Target, Regulator of ribonuclease activity B domain-containing protein from Bacteroidota: MQTDLTQLKSIFIKMNEDGFDTKSSLKWSFYFIDTRKDKLELLFRELKDYNYVIEKFDFNKDDEWVLQVSKIDSLTPEKLHKRNIAFNELADFYDAKLYDGWDVEKL

Starting antibody Fv, its heavy (HC) and light (LC) chains each numbered sequentially: VH: QVQLVQSGAEVKKPGASVKVSCKASGYDDEPGLFHWVRQAPGQGLEWMGRILLDEPRPKYAPRLQDRVTMTRDTSTSTVYMELSSLRSEDTAVYYCARYFNKTQMDYWGQGTTVTVSS VL: DVVMTQSPLSLPVTLGQPASISCKSSQSLSYLGSDELFHWFQQRPGQSPRRLIYKISILASGVPDRFSGSGSGTDFTLKISRVEAEDVGVYYCMQILYQAVTFGQGTRLEIK

Modelled complex:
């Protein structure tokens, strides 16, 4: 996943303008992709230790597995940027195809 | 020009602690993942653990988890490995490293010699 | 604990001859996708280690094609088709399993 702190700051400004309270606890999701389910299961065993839970773990129409994990967290643009960097390298460590991105929803 | 530069050699007594630094340079963004590996004289490589930027927390080799702490200074792109309750068998060269499977590129620091002697 | 056992530990080879290094895992590396988390490292005299072979068989950038890797399950092999003087050093297998990294004990390759 490409990650740009300036872009994230702009996204957070827009989220606040649209009524998201980005200073509060929200449900943050993170997406990992590979053609093999078992690689993503190894990755999740580590994420589980950090209190992530599986939201969805499905095989998609593009012949890829998508692992969606979530955590209740309070993130800033700076913390999310660092999280994105860490997750790109964690996916690479487990030889997963990619860390695909994030989204967020209100509790 | 990606480089990992480690702190200098150290001589310690048994029971002391040592803290080795590893500074990353030549990156556009702060590096996300570092490994620590040591090598005793005439011996093989031993993985000590790894540290990630922000979250998740460090993971340590089970044999060392009670004595090793890895920390990070995000403002200086520097990671630290601290080993406590030193023993003579902790005499080794300590390396920091970064591994990339997608780009097939690895980076190693120059190594830091730690000597534990009475 | 996973143990990676290399053989031989010392490998004297005549220049231009083939060399073969075995690495055996105490546990199957096919479990939970770990078969692609197996790598070979080379450490030349006086240098830091470097990854020689990625994911069992993929040569790192700048590694000559006289090197090859193969294997599955518990048994993995590094081969050099014709040993050259610059191949002197110690070779390590490495595996990631259960979030931990394990190296083999190393194989010292020397020219006779």
């Amino acid at each position: 996943m490409q990650t740009d702190l300036t872009q994230l700051k702009s996204i957070f400004i827009k989220m606040n303008e649209d009524g998201f309270d980005t200073k509060s606890s929200l449900k943050w999701s993170f997406y990992f992709i590979d053609t093999r389910k078992d690689k993503l299961e190894l990755l999740f065993r580590e994420l589980k230790d950090y209190n992530y839970v599986i939201e969805k773990f499905d095989f998609n129409k593009d012949d890829e597995w998508v692992l969606q994990v979530s955590k209740i967290d309070s993130l800033t643009p700076e913390k999310l940027h660092k999280r994105n960097i860490a997750f790109n390298e964690l996916a690479d460590f487990y030889d997963a195809k990619l860390y695909d991105g994030w989204d967020v929803e209100k509790l | 020009q990606v480089q990992l530069v480690q702190s200098g050699a150290e001589v310690k007594k048994p029971g002391a602690s040592v803290k080795v630094s590893c500074k990353a340079s030549g990156y556009d963004d702060e590096p996300g993942l570092f490994h620590w590996v040591r090598q005793a004289p005439g011996q093989g490589l031993e993985w000590m653990g790894r540290i990630l930027l922000d979250e998740p927390r460090p993971k340590y080799a089970p044999r060392l988890q009670d004595r090793v702490t890895m920390t990070r200074d995000t403002s200086t792109s520097t990671v630290y490995m601290e080993l406590s309750s030193l023993r003579s068998e902790d005499t080794a060269v300590y390396y920091c490293a970064r591994y990339f499977n997608k780009t097939q590129m690895d980076y190693w620091g120059q190594g830091t010699t730690v000597t534990v002697s009475s | 604990d996973v143990v990676m056992t290399q053989s031989p530990l010392s490998l004297p080879v005549t220049l231009g001859q083939p060399a073969s290094i075995s690495c055996k895992s105490s546990q199957s590396l096919s479990y939970l996708g770990s078969d692609e988390l197996f790598h070979w490292f080379q450490q030349r005299p006086g240098q830091s280690p470097r990854r020689l072979i990625y994911k069992i068989s993929i040569l790192a950038s700048g590694v000559p094609d006289r090197f090859s890797g193969s294997g599955s399950g518990t048994d993995f092999t590094l081969k050099i088709s014709r040993v050259e003087a610059e191949d002197v050093g110690v070779y390590y297998c490495m595996q990631i399993l259960y979030q931990a990294v394990t190296f083999g004990q190393g194989t010292r390759l020397e020219i006779k």

All structures and binding effects described here were predicted computationally, not measured in a laboratory.

Round 1 tried HC Asn101→Ser + LC Leu37→Gly. Once these swaps were introduced, predicted binding became much weaker. HC Asn101 had hydrogen-bonded to target Asp92, and LC Leu37 had rested against target Tyr94. The variant could not be placed reliably, so neither its contacts nor the responsible swap could be identified.

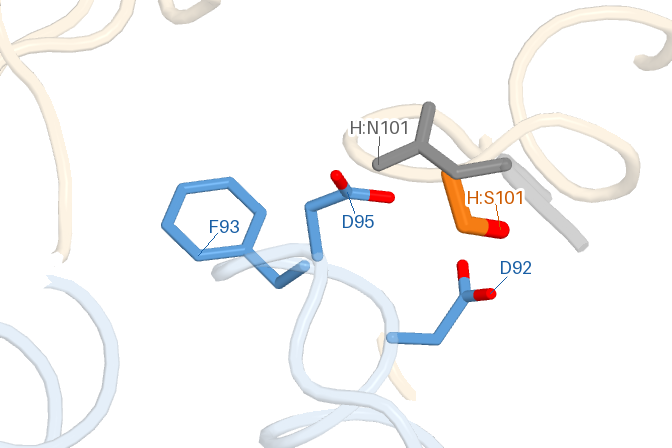
HC Asn101→Ser, laid onto the earlier pose near target Asp92, Phe93 and Asp95, with the old side chain gray, the new one orange and target residues blue. Dashes in these pictures mark polar contacts in a single prediction; the text counts only contacts that most of the models share.

Round 2 tried HC Glu55→Tyr + HC Arg57→Thr + LC Tyr98→Gln. In terms of predicted binding, this was a large step backward from the starting design. HC Tyr55 hydrogen-bonded to target Tyr52 and Arg83 but gave up the glutamate's salt bridges to Lys71 and Arg83. HC position 57 remained peripheral, and LC Gln98 lost the tyrosine's contact with target Arg45. The lost charge pairing may have contributed.

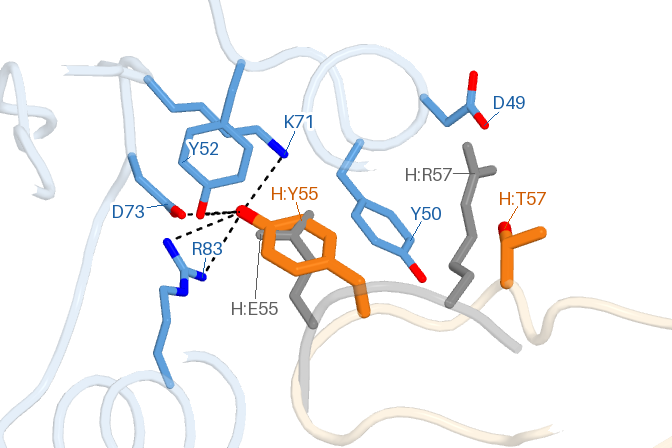
HC Glu55→Tyr + HC Arg57→Thr, with target Tyr50, Tyr52, Lys71 and Arg83.

Round 3 tried HC Asp54→Glu + HC Arg57→Trp + LC Gly33→Asn. The complex was predicted to be tighter than with the starting design, and all three swaps were kept. Where HC Arg57 had only grazed the target, tryptophan lay against target Tyr50, Tyr52, Arg83, Ala86, Phe87 and Leu90 in a shifted pose. Covering this largely nonpolar patch with a broad ring plausibly outweighed the losses, including the salt bridge from HC position 54 to target Arg83 and the backbone hydrogen bond from LC position 33 to target Asp38.

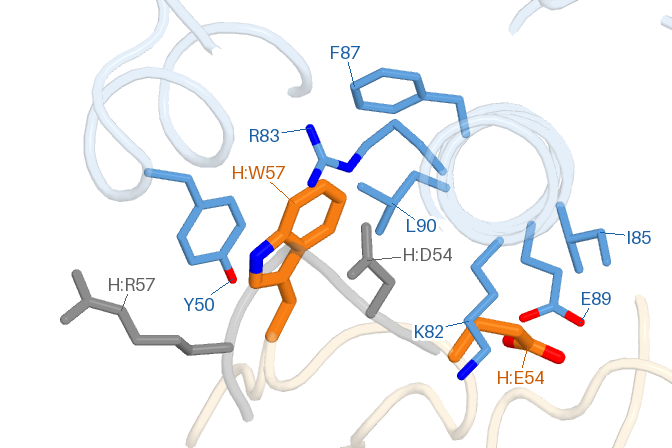
HC Arg57→Trp + HC Asp54→Glu, with target Tyr50, Lys82, Arg83, Phe87 and Leu90.

Round 4 tried HC Trp57→His + LC Tyr98→Trp. According to the prediction, this made the binder much worse at holding the target. The pose shifted, and of the patch beneath HC Trp57, histidine reached only target Tyr50. LC position 98 moved from target Leu42 to Arg45. The smaller, more polar histidine probably covered too little surface, though the LC swap may have shared the blame.

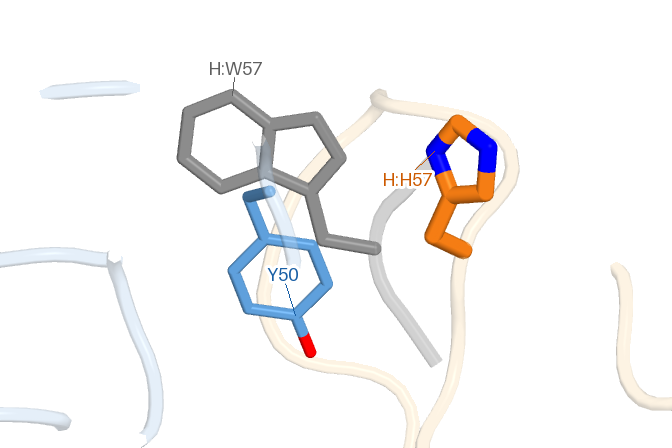
HC Trp57→His beside target Tyr50, with the old binder laid onto the new pose.

Round 5 tried HC His35→Ala + HC Leu52→Tyr + LC Tyr98→Trp. With these in place, the binder was predicted to be far weaker. The old residues had touched target Phe93, Ala86 and Leu90, and Leu42, respectively. No dependable pose emerged, leaving a cavity at HC position 35 or crowding by the larger rings as conjecture.

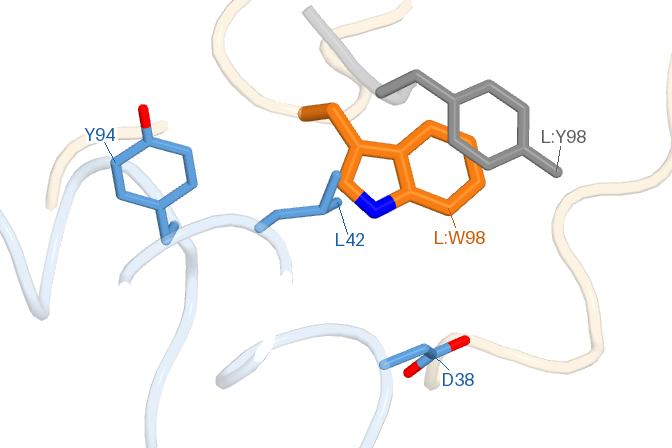
LC Tyr98→Trp, laid onto the earlier pose near target Asp38, Leu42 and Tyr94.

Round 6 tried HC Glu55→Trp + HC Lys102→Asn + LC Tyr31→Glu. For computed binding, this was a major setback from the best design so far. HC Trp55 lost the salt bridge to target Arg83 and spread onto the nonpolar patch, while HC Trp57 lost target Arg83, Ala86 and Phe87, suggesting that the rings competed. HC Asn102 still bonded to target Asp92 but not to the backbone of Ala96 and Lys97, and LC Glu31 let go of target Arg36.

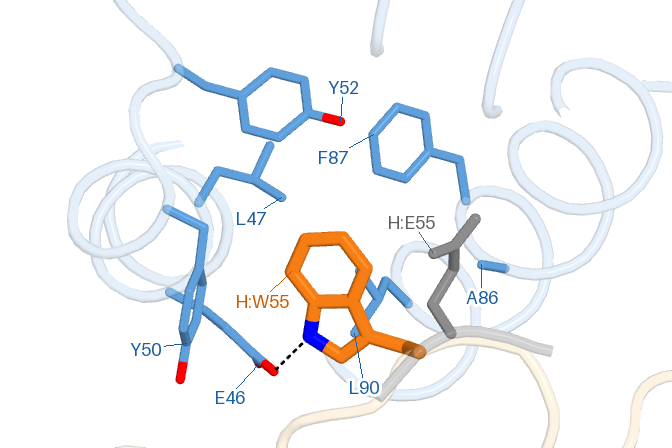
HC Glu55→Trp, with target Glu46, Tyr50, Tyr52, Phe87 and Leu90.

Round 7 tried HC Arg50→Ala + HC Trp57→Tyr + HC Lys102→Arg. The complex was expected to be much looser than with the best design so far. Alanine could not replace the salt bridge from HC Arg50 to target Glu46, and offered less surface to target Phe93. That was a plausible cause, but the variant's placement was too uncertain to confirm it.

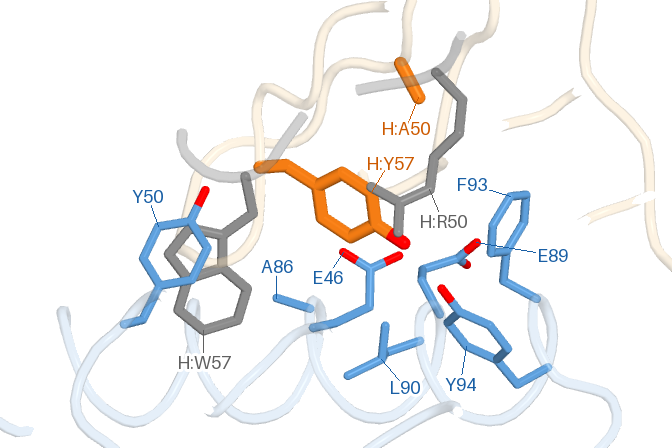
HC Trp57→Tyr + HC Arg50→Ala, with target Glu46, Tyr50, Leu90 and Phe93.

Round 8 tried HC Glu54→Ser + HC Trp57→Tyr + LC Gln99→Glu. In the prediction, the binder held the target about as well as before, and the swaps were not kept. HC Tyr57 contacted target Leu47, Tyr50 and Tyr52 but not Phe87 or Leu90. HC Ser54 removed a negative charge near target Glu89, and LC Glu99 formed a salt bridge with target Arg45, so gains may have offset losses.

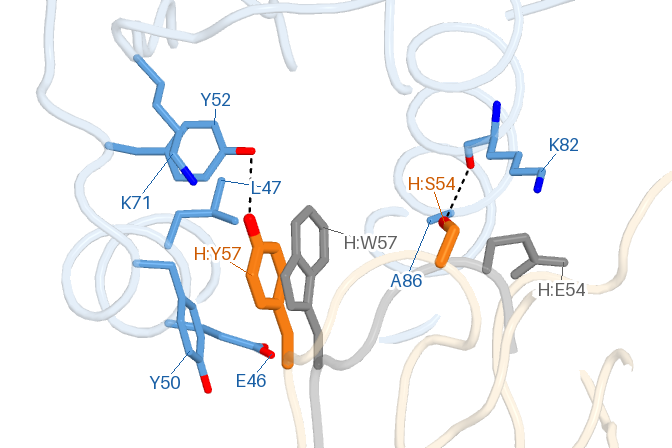
HC Trp57→Tyr + HC Glu54→Ser, with target Leu47, Tyr50, Tyr52 and Lys82.

Round 9 tried HC Phe100→Leu + LC Asn33→Thr. Once these were introduced, predicted binding became much tighter, and both were carried forward. HC Leu100 kept the contact with target Asp92 and added Glu89, while LC position 33 still only brushed target Arg36. Leucine may have fitted the helix surface better than a rigid ring, but so small a contact change did not fully explain the gain.

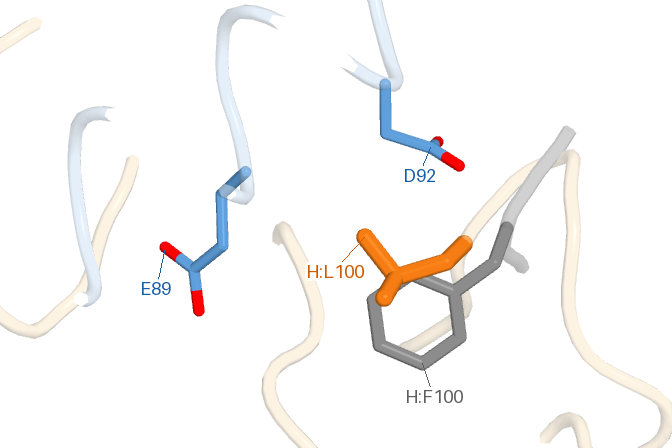
HC Phe100→Leu, with target Glu89 and Asp92.

Round 10 tried HC Glu30→Thr + HC Leu53→Ala. In modelled binding, this was a long step back from the best design so far. Neither position consistently touched the target before or after. However, HC Gly32 lost its backbone hydrogen bond to target Glu89, and HC Glu55 its packing against target Arg83, suggesting an indirect effect on loop shape.

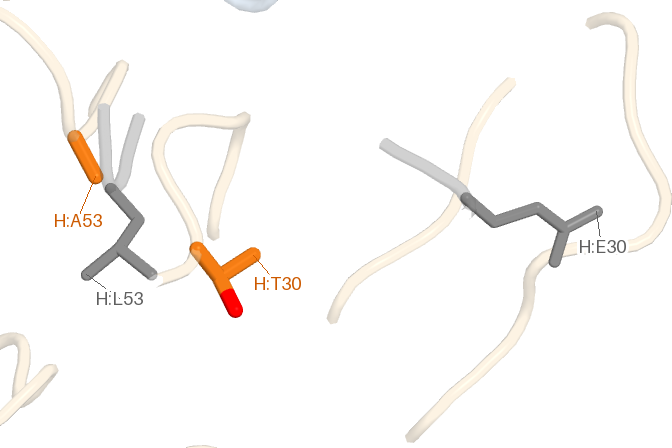
HC Glu30→Thr + HC Leu53→Ala, with the old binder laid onto the new pose and no target residue close enough to draw.

Round 11 tried HC Glu30→Thr + LC Glu36→Ala. The complex was predicted to be about as tight as before, so the best design so far stood. LC Ala36 removed a negative charge near target Asp95, which gained a salt bridge to HC Lys102, without evident benefit. HC Thr30 again made no lasting contact. Its apparent tolerance here pointed to HC Leu53→Ala as the likelier problem in round 10.

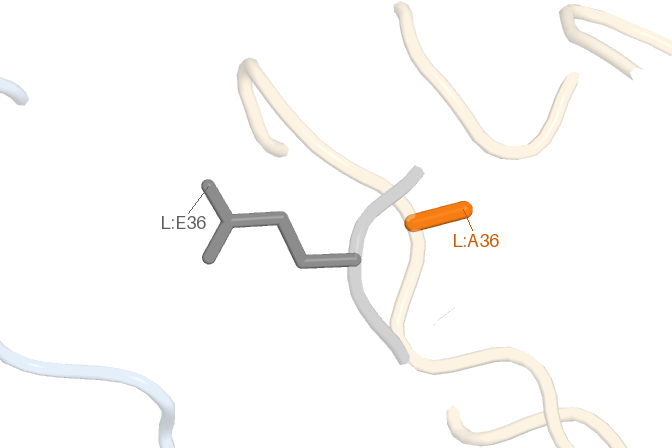
LC Glu36→Ala, with the old binder laid onto the new pose and no target residue close enough to draw.

Round 12 tried HC Pro31→Thr + LC Glu36→Thr + LC Ile96→Ser. According to the prediction, these made the binder better at holding the target, and all were kept. HC position 31 moved from target Glu89 to Ile85, and LC position 96 still only skimmed target Phe93. HC Glu54 gained a hydrogen bond to the backbone of target Ala86. Target Asp95 again lost its acidic neighbor and paired with HC Lys102. Since that had not sufficed in round 11, replacing the rigid proline may have helped.

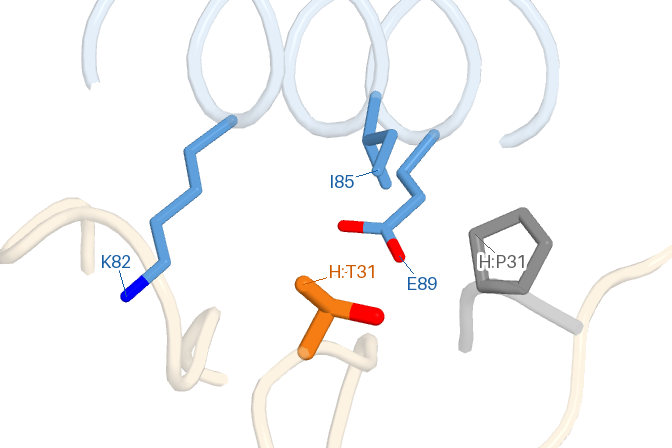
HC Pro31→Thr near target Lys82, Ile85 and Glu89, with the old binder laid onto the new pose.

Round 13 tried HC Asp29→Ser + LC Tyr98→His. Predicted binding became neither tighter nor weaker, and the swaps were dropped. HC position 29 had no stable contact either way. LC His98 lost the tyrosine's contact with target Leu42, suggesting that it contributed little.

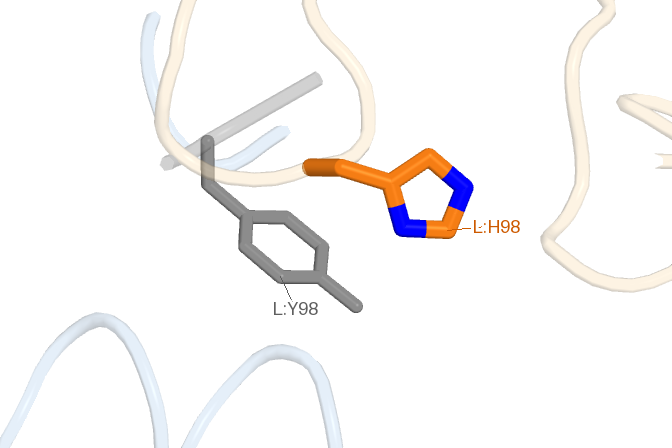
LC Tyr98→His, with the old binder laid onto the new pose and no target residue close enough to draw.

Round 14 tried HC Lys59→Arg + LC Tyr98→Asn. For computed binding, this was neither a gain nor a loss, and it was not adopted. HC Arg59 traded target Phe93 for contact with Glu46 and a salt bridge to Asp49, perhaps an even exchange. LC Asn98 stayed against target Leu42.

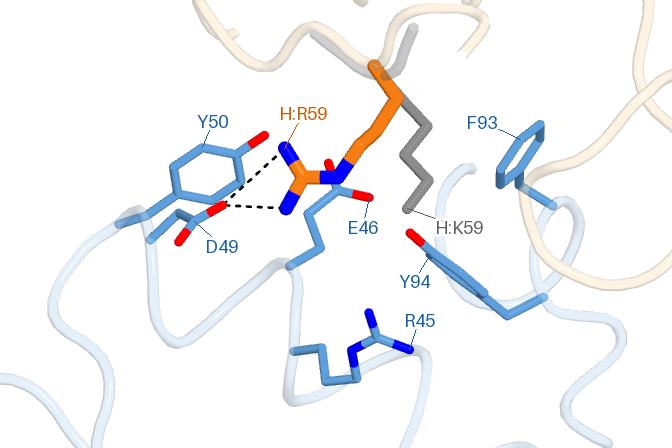
HC Lys59→Arg, with target Glu46, Asp49 and Phe93.

Round 15 tried HC Asn101→Arg + LC Leu37→His + LC Ser96→Phe. The complex was predicted to be far looser than with the best design so far. HC Arg101 touched target Asn88 and Asp92 but lost the asparagine's hydrogen bonds, and HC Leu100 came away from target Glu89 and Asp92. New hydrogen bonds from LC His37 to target Asp92 and Asp95, and packing of LC Phe96 against target Phe93, apparently could not compensate.

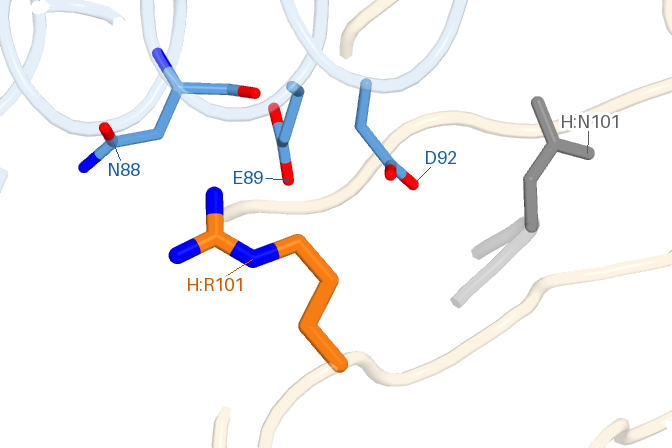
HC Asn101→Arg near target Asn88, Glu89 and Asp92, with the old binder laid onto the new pose.

Round 16 tried HC Lys59→Tyr + LC Leu32→Glu + LC Ser34→Glu. As modelled, the binder was no better or worse at holding the target, and the swaps were left out. HC Tyr59 stayed on target Phe93, and LC Glu32 found no regular partner. LC Glu34 bonded to target Thr35 and paired with Lys39, but repulsion from target Asp34 and Asp95 may have cancelled the benefit.

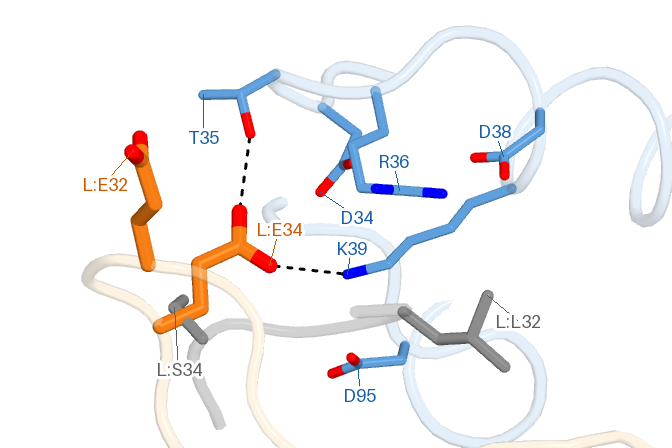
LC Ser34→Glu + LC Leu32→Glu, with target Asp34, Thr35, Lys39 and Asp95.

The best design overall combined rounds 3, 9 and 12 and was predicted to bind far better than the start, with a confidently modelled interface: VH: QVQLVQSGAEVKKPGASVKVSCKASGYDDETGLFHWVRQAPGQGLEWMGRILLEEPWPKYAPRLQDRVTMTRDTSTSTVYMELSSLRSEDTAVYYCARYLNKTQMDYWGQGTTVTVSS VL: DVVMTQSPLSLPVTLGQPASISCKSSQSLSYLTSDTLFHWFQQRPGQSPRRLIYKISILASGVPDRFSGSGSGTDFTLKISRVEAEDVGVYYCMQSLYQAVTFGQGTRLEIK

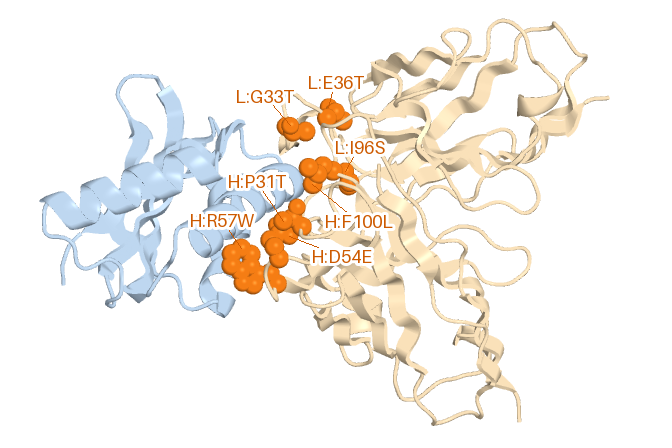
The whole final complex, with the target pale blue, the binder pale orange and side chains that differ from the start as orange spheres.

The predictions favored an interface carried mainly by the HC. They preferred a large aromatic at HC position 57, where tryptophan covered target Tyr50, Ala86, Phe87 and Leu90, with HC Leu52 alongside. Salt bridges from HC Arg50 to target Glu46 and from HC Glu55 to target Arg83 accompanied it. Along target Glu89 to Asp95, they favored the backbone hydrogen bond of HC Gly32, an aliphatic HC Leu100, a hydrogen-bonding HC Asn101 and a positive HC Lys102. Threonines at HC position 31 and LC positions 33 and 36 came with the gains, while HC position 59 and LC position 98 tolerated some variety.

The predictions disfavored designs with aromatics at HC position 55, histidine at HC position 57, alanine at HC positions 50 or 53, a replacement for HC Asn101, or tryptophan at LC position 98. Extra peripheral salt bridges brought no clear benefit. Because every round combined swaps, these single-position preferences remained inferences.